Scientist: The starting design is a helical minibinder against a MarR family transcriptional regulator.

The target sequence is: MTKIEQTNGAVITDLMLETFRLNGALLEAGDQLVKDLGLTSARWQVLGAIMLEGSPQTVAQIARRMGLSRQAVQRVVHDLTAQGLVEPSGNPDHKRAPLITLTPEGEAAYGDAIKRQDDWASELAGKIDGEQARAALDTLKALSALCGATRRPALPQKAKGGAQ

The binder starts as: MLSLLEAMVPFARQLIEAGRIDRAKEATEILRDQIKYDEKEFGPEFVKNFKKILKEYEKEIKELEKLRN

How does it sit?

Colleague: All structures and outcomes here are computed, not measured. Binder helix 1 lays L4, A7, M8 and F11 against target F20. Along helix 2, R23 and E26 form salt bridges with target D14 and R21, while Q34, Y37 and E41 hydrogen-bond to target N23, D31 and T40, respectively. Binder F42 and F46 gather around target A72.

Scientist: Binder F11 contacts target T13, M16, L17 and F20. Loop residue R20 grazes target T13 and D14, and K40 grazes target R75. Would you expect F11→T, R20→D and K40→L to destabilise the complex?

Colleague: Yes, it is predicted to be less stable. T11 keeps only target F20, although binder L15 picks up target L17. Lost nonpolar surface may matter, but the substitutions aren't separated.

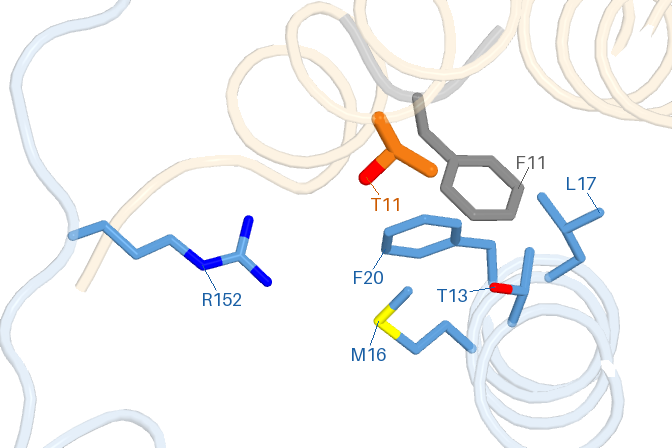
F11→T, with the old side chain gray, the new one orange, and target T13, M16, L17 and F20 blue. Here and below, any dashes link polar atoms that lie close in one sampled model; only those that persist from model to model count as bonds in the text.

Scientist: Binder L15 brushes target T13, and E41 sits against target T40 and A42. Does the L15→Q, E41→R variant bind more tightly than the start?

Colleague: No, predicted binding is far weaker, with no reliable placement. Arginine may disrupt the hydrogen bond to target T40, but no new contacts are available to confirm that.

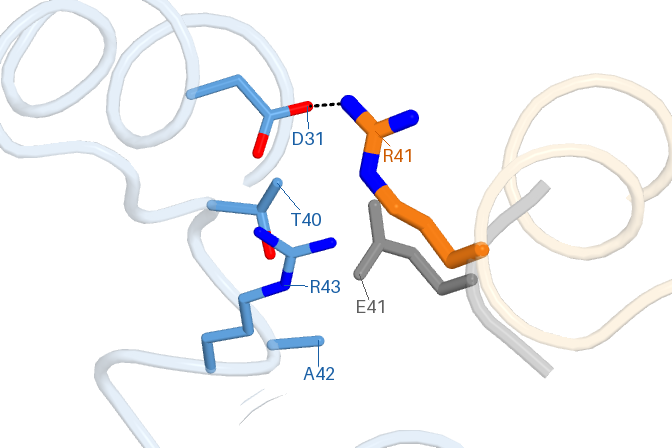
E41→R beside target D31, T40, A42 and R43.

Scientist: Binder F11 covers the patch around target L17, F42 contacts target A42, L68, A72 and V76, and loop residue G43 skims target R75. Do F11→P, F42→W and G43→A hurt binding?

Colleague: Yes, predicted binding suffers badly. W42 keeps those partners and adds target V46 and R75, but P11 hardly reaches target F20, and binder F46 loses target A72. Proline may both distort helix 1 and leave the patch uncovered.

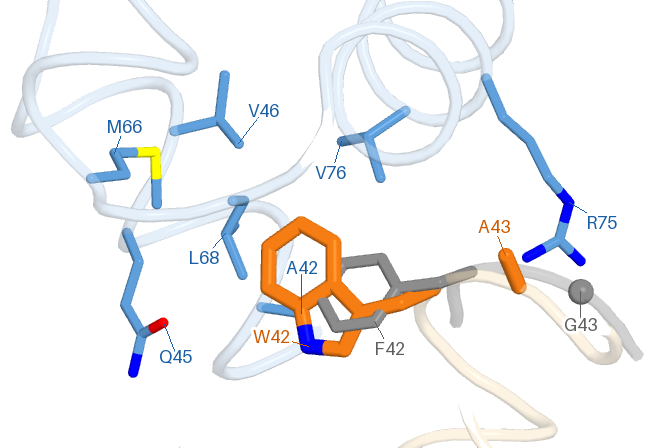
F42→W and G43→A near target A42, V46, L68, R75 and V76.

Scientist: With binder F11 on that same patch and R23 paired with target D14, what's the verdict on F11→L plus R23→E?

Colleague: Strongly unfavorable in the prediction. L11 still contacts target M16, L17 and F20, while E23 puts a negative charge beside target D14. Trading attraction for repulsion is the likelier cause.

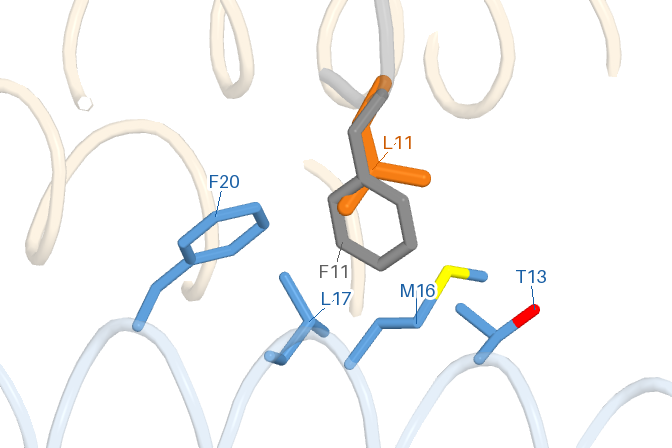
F11→L against target T13, M16, L17 and F20.

Scientist: Binder Y37 rests on target L27, D31 and A42, hydrogen-bonding to D31 and the A42 backbone. Does Y37→F impair binding?

Colleague: Yes, modelled binding is impaired. The ring stays against target L27 and D31, but both hydrogen bonds disappear. Only the hydroxyl is removed, so it probably helps anchor this end of helix 2.

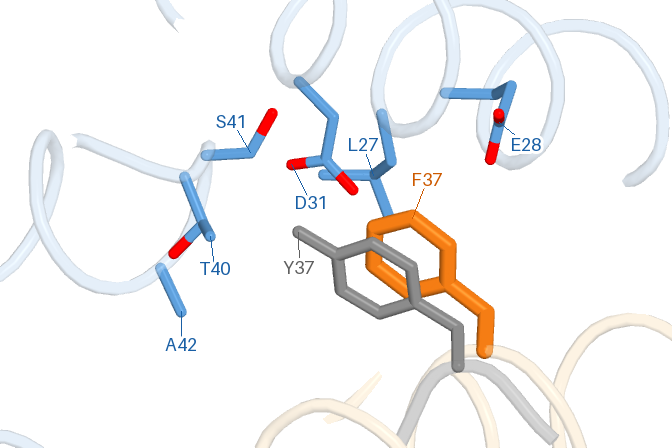
Y37→F beside target L27, D31 and A42.

Scientist: Binder M1 has no stable contact, F11 covers its nonpolar patch, and L15 brushes target T13. Is it true that M1→L, F11→I and L15→N give poorer binding?

Colleague: Yes, far poorer by prediction, and the binder's position is uncertain. Removing the ring while making a nearby leucine polar might erode helix 1's nonpolar face. The start remains the best design so far.

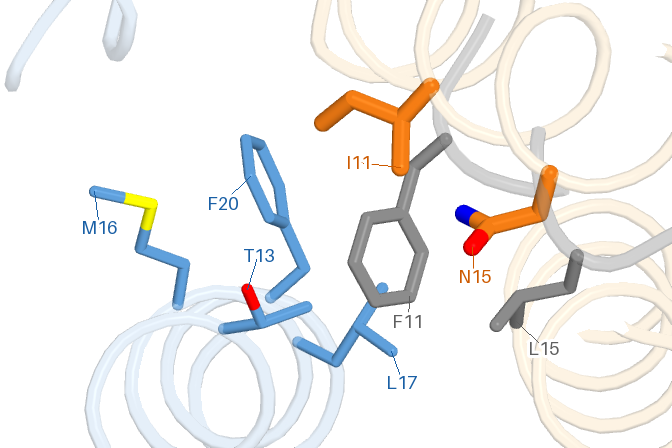
F11→I and L15→N near target T13, M16, L17 and F20.

Scientist: At the binder's N-terminus, M1 lacks a steady partner and L2 grazes target M66. Would you expect M1→Q and L2→W to destabilise the complex?

Colleague: No, it is predicted to be more stable, and both carry forward. Q1 only brushes target R64 and G67, and W2 skims that same glycine. Such light contacts don't explain the gain.

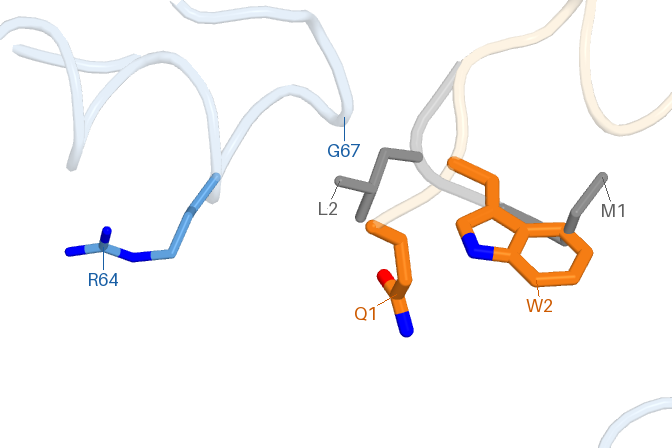
M1→Q and L2→W near target R64 and G67, with the old binder overlaid on the new pose.

Scientist: Binder A7 and M8 contact target F20, while R23 pairs with target D14 and leans on L17. Do A7→V, M8→I and R23→Q give tighter binding than the best design so far?

Colleague: No, computed binding is weaker. V7 and I8 still meet target F20, and Q23 contacts target T13 and L17 while hydrogen-bonding to D14. The β-branched side chains may suit helix 1 less well, and the lost salt bridge's share is unclear.

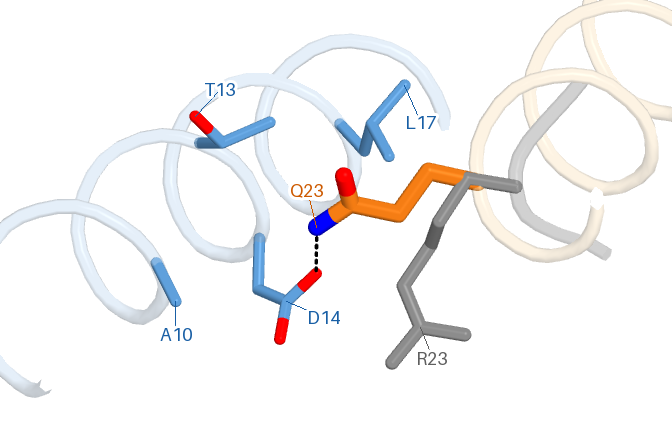
R23→Q beside target A10, T13, D14 and L17.

Scientist: Binder M8, F11 and I30 all touch target F20, and E26 meets target L17 and R21. Do M8→V, F11→Y, E26→V and I30→D hurt binding?

Colleague: Yes, the predicted loss is large, and no dependable arrangement emerges. Plausibly, aspartate is costly to bury beside target F20, while valine cannot keep the salt bridge to target R21.

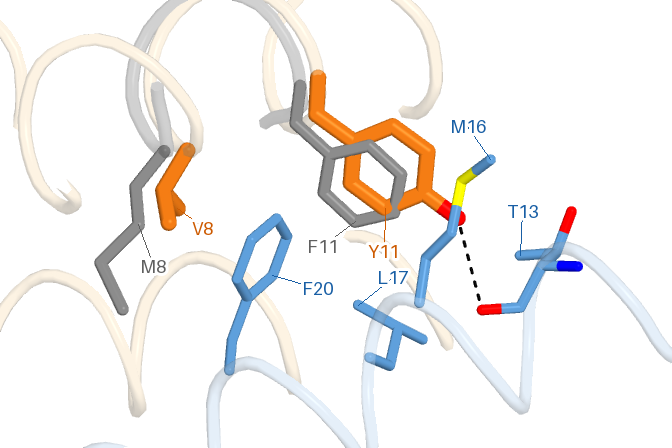
F11→Y and M8→V near target T13, M16, L17 and F20.

Scientist: Binder loop residues W2 and G43 lightly touch target G67 and R75, respectively. What's the verdict on W2→T with G43→W?

Colleague: Unfavorable: weaker binding is expected. T2 gains target L68 and W43 gains target Q71 and A72, but binder F42 leaves target A42. Replacing flexible glycine may strain the loop, though the contacts don't settle it.

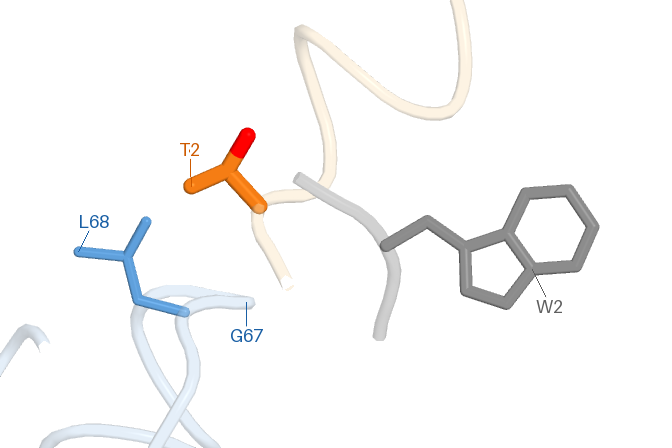
W2→T near target G67 and L68, with the old binder overlaid on the new pose.

Scientist: Binder M8 rests on target F20, and F42 sits among target A42, L68, A72 and V76. Do M8→L and F42→E impair binding?

Colleague: Yes, severely in the prediction, which cannot place the binder confidently. A carboxylate in that nonpolar pocket seems more damaging than the conservative change at position 8, but neither is isolated.

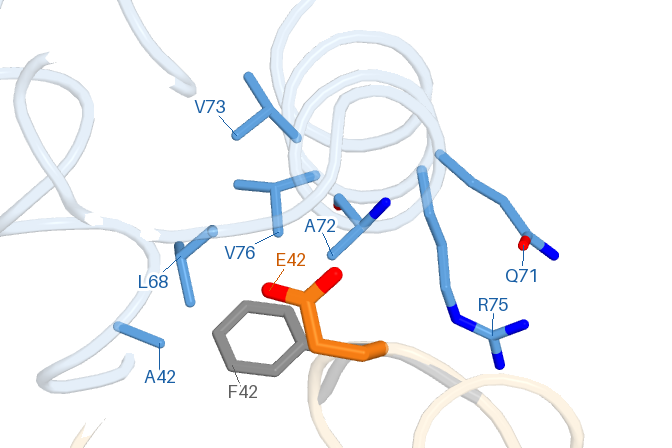
F42→E among target A42, L68, A72 and V76, with the variant overlaid on the earlier pose.

Scientist: Binder W2 skims target G67, L4 contacts target F20 and N23, and F11 covers target M16, L17 and F20. Is it true that W2→F, L4→I and F11→L weaken binding?

Colleague: No, predicted binding is comparable, and they aren't kept. I4 retains only target N23, but L11 preserves the ring's partners. Leucine seems adequate there, which further implicates R23→E in the earlier pairing.

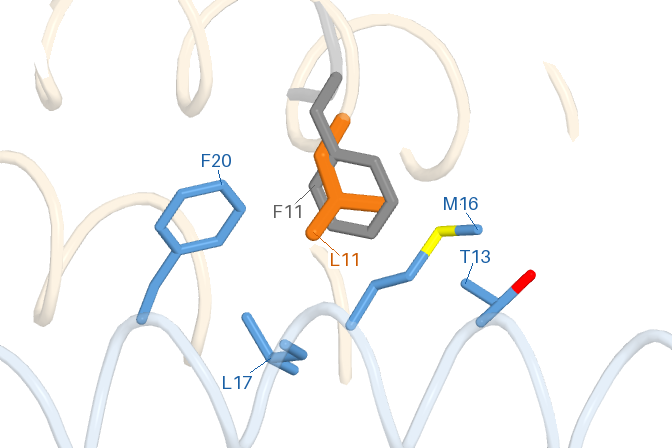
F11→L beside target T13, M16, L17 and F20.

Scientist: Binder R23 bridges to target D14 and touches L17. Would you expect R23→F alone to destabilise the complex?

Colleague: Yes, the modelled complex is destabilised. F23 lies on target A10, T13, D14 and L17, but the salt bridge goes and the binder shifts. Its E26 approaches target D14, Y37 loses its bond to the target A42 backbone, and F42 loses target L68. Repulsion and those distant losses probably outweigh the new packing.

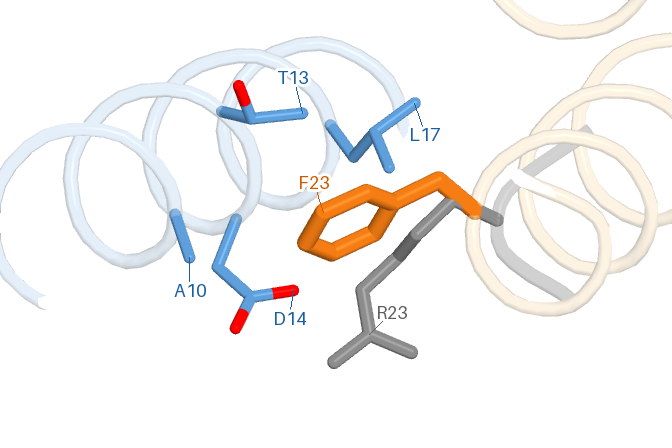
R23→F against target A10, T13, D14 and L17.

Scientist: Binder K40, late in helix 2, only grazes target R75. Does the K40→R variant bind more tightly than the best design so far?

Colleague: Yes, tighter binding is predicted, and it carries forward. R40 forms a salt bridge with target D31, perhaps because arginine reaches farther and offers more hydrogen-bond donors. Binder W2 also settles against target L27, A42 and Q45.

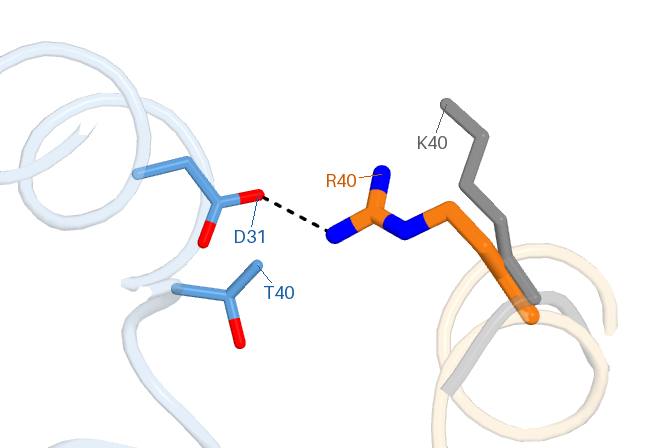
K40→R beside target D31 and T40.

Scientist: Binder W2 now contacts target L27, A42, Q45 and L68, with a backbone hydrogen bond to target M66. Does W2→F hurt binding?

Colleague: No, computed binding is essentially unchanged, and W2 stays. F2 merely brushes target M66 and G67, so the tryptophan's extra contacts apparently contribute little.

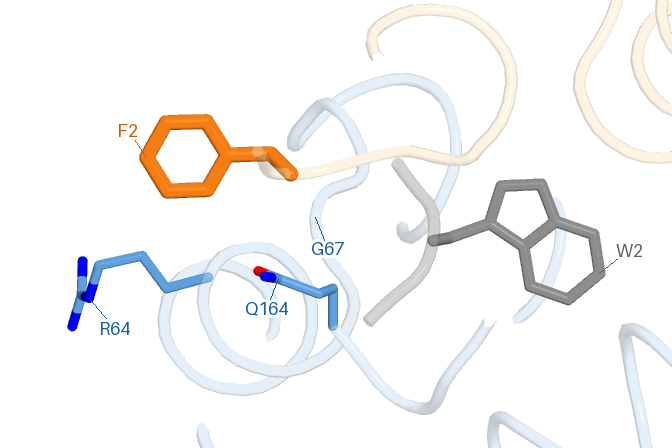
W2→F near target R64 and G67, with the old binder overlaid on the new pose.

Scientist: Binder R13 in helix 1 and E56 in helix 3 have no stable target partners, while R23 pairs with target D14. What's the verdict on R13→Q, R23→H and E56→S?

Colleague: Indifferent: no real change is predicted, and none is kept. H23 hydrogen-bonds to target D14 and rests on target T13 and L17, which may compensate for the salt bridge.

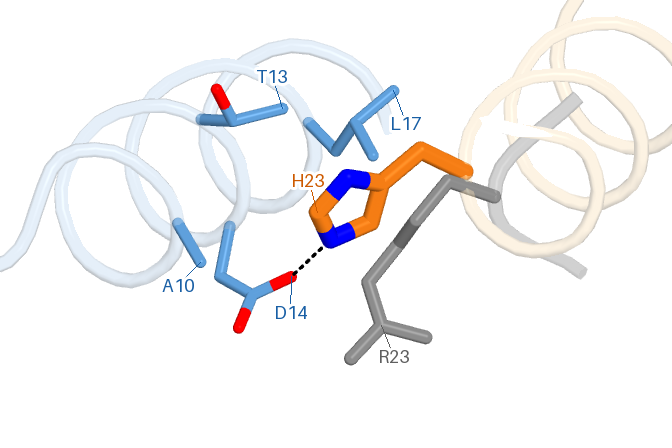
R23→H beside target A10, T13, D14 and L17.

Scientist: In binder helix 2, A27 grazes target L17, R32 has no lasting contact, and F42 fills its pocket. Helix 3's F46 touches target L68 and A72. Do A27→M, R32→K, F42→Y and F46→Y impair binding?

Colleague: No, predicted binding improves, and all carry forward. M27 reaches target L17 and F20, Y42 keeps the pocket, Y46 adds target S69, and K32 remains unengaged. Binder S3 gains a backbone hydrogen bond with target G67, while W2 leaves target L27, A42 and Q45. Methionine may fill space that alanine leaves empty, but the credit belongs to the group.

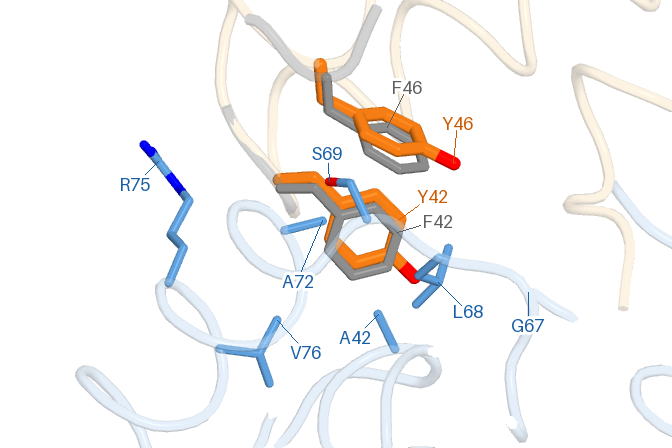
F42→Y and F46→Y among target A42, L68, S69, A72 and V76.

Scientist: Binder L4 contacts target F20 and N23, R23 meets target D14 and L17, and E26 pairs with target R21 but lies near target E18. Is it true that L4→I, R23→F and E26→Q give poorer binding?

Colleague: No, stronger binding is predicted, and all are kept. I4 has leucine's partners, and F23 covers target A10, T13, D14 and L17. Q26 touches target L17 and hydrogen-bonds to R21. Since R23→F alone is unfavorable in an earlier design, context seems to matter. Neutral glutamine may relieve repulsion from target D14 and E18, though I4 and the intervening substitutions could also contribute.

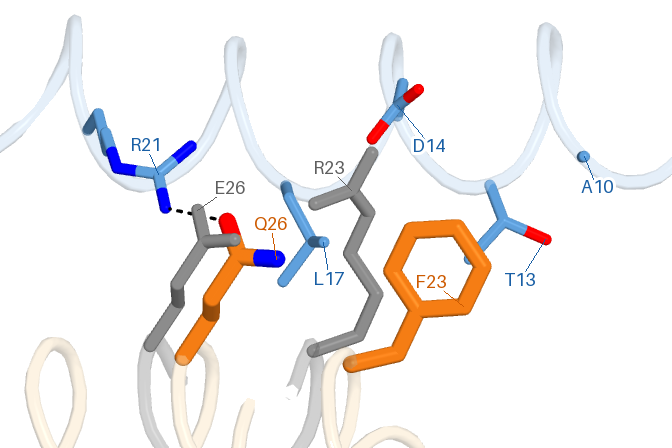
R23→F and E26→Q beside target A10, T13, D14, L17 and R21.

Scientist: Binder E41 hydrogen-bonds to target T40 and touches A42, while helix 3's E45 rests on target Q71. Would you expect E41→Y and E45→Q to destabilise the complex?

Colleague: Yes, lower stability is predicted, so neither is kept. Y41 hydrogen-bonds to target D31 instead, and Q45 scarcely reaches target Q71. Binder R40 switches from target D31 to E28, and Y37 loses its bond to the target A42 backbone. The new tyrosine may crowd an established polar network.

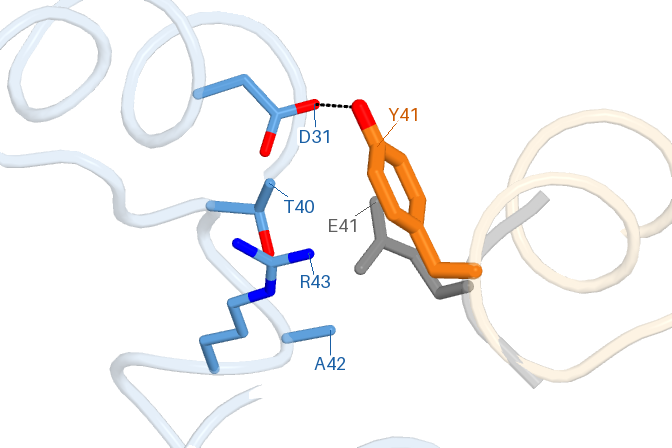
E41→Y beside target D31, T40, A42 and R43.

Scientist: Which design is best overall?

Colleague: The one combining M1→Q, L2→W, L4→I, R23→F, E26→Q, A27→M, R32→K, K40→R, F42→Y and F46→Y. It is predicted to bind far better than the start, with a confidently modelled interface. Binder W2 and E6 also touch target L155, and helix 3 meets target K158 and A159.

Its sequence is: QWSILEAMVPFARQLIEAGRIDFAKQMTEILKDQIKYDEREYGPEYVKNFKKILKEYEKEIKELEKLRN

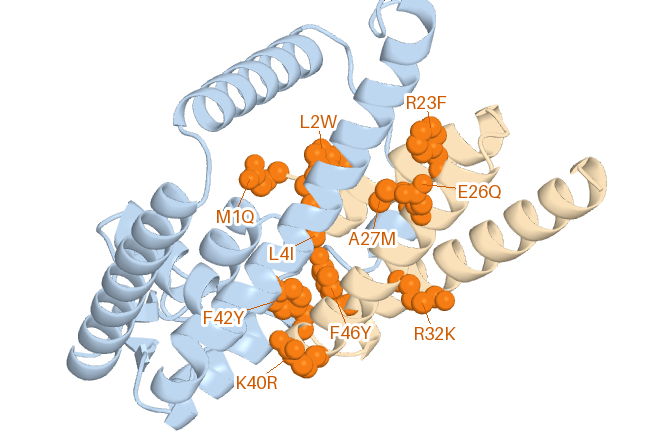
The final complex, with the target pale blue, the binder pale orange, and side chains that differ from the start as orange spheres.

Scientist: So what does this target want from a binder?

Colleague: The predictions favor nonpolar cover over target M16, L17 and F20, supplied by binder positions 4, 7, 8, 11, 27 and 30. Phenylalanine or leucine suits position 11. They also favor aromatic rings at binder 42 and 46, against target L68 and A72.

Between those patches, they favor a polar network: binder Y37 with its hydroxyl and R40 on target D31, and binder E41 on target T40. Near target D14, binder position 23 accommodates arginine or histidine, or phenylalanine in the design with neutral Q26.

They disfavor acidic residues at binder 23, 30 or 42, proline or a small polar residue at 11, and a bulky or positive replacement at 41. Those warnings come from combined substitutions, so they are less certain than the preferences for Y37 and R40.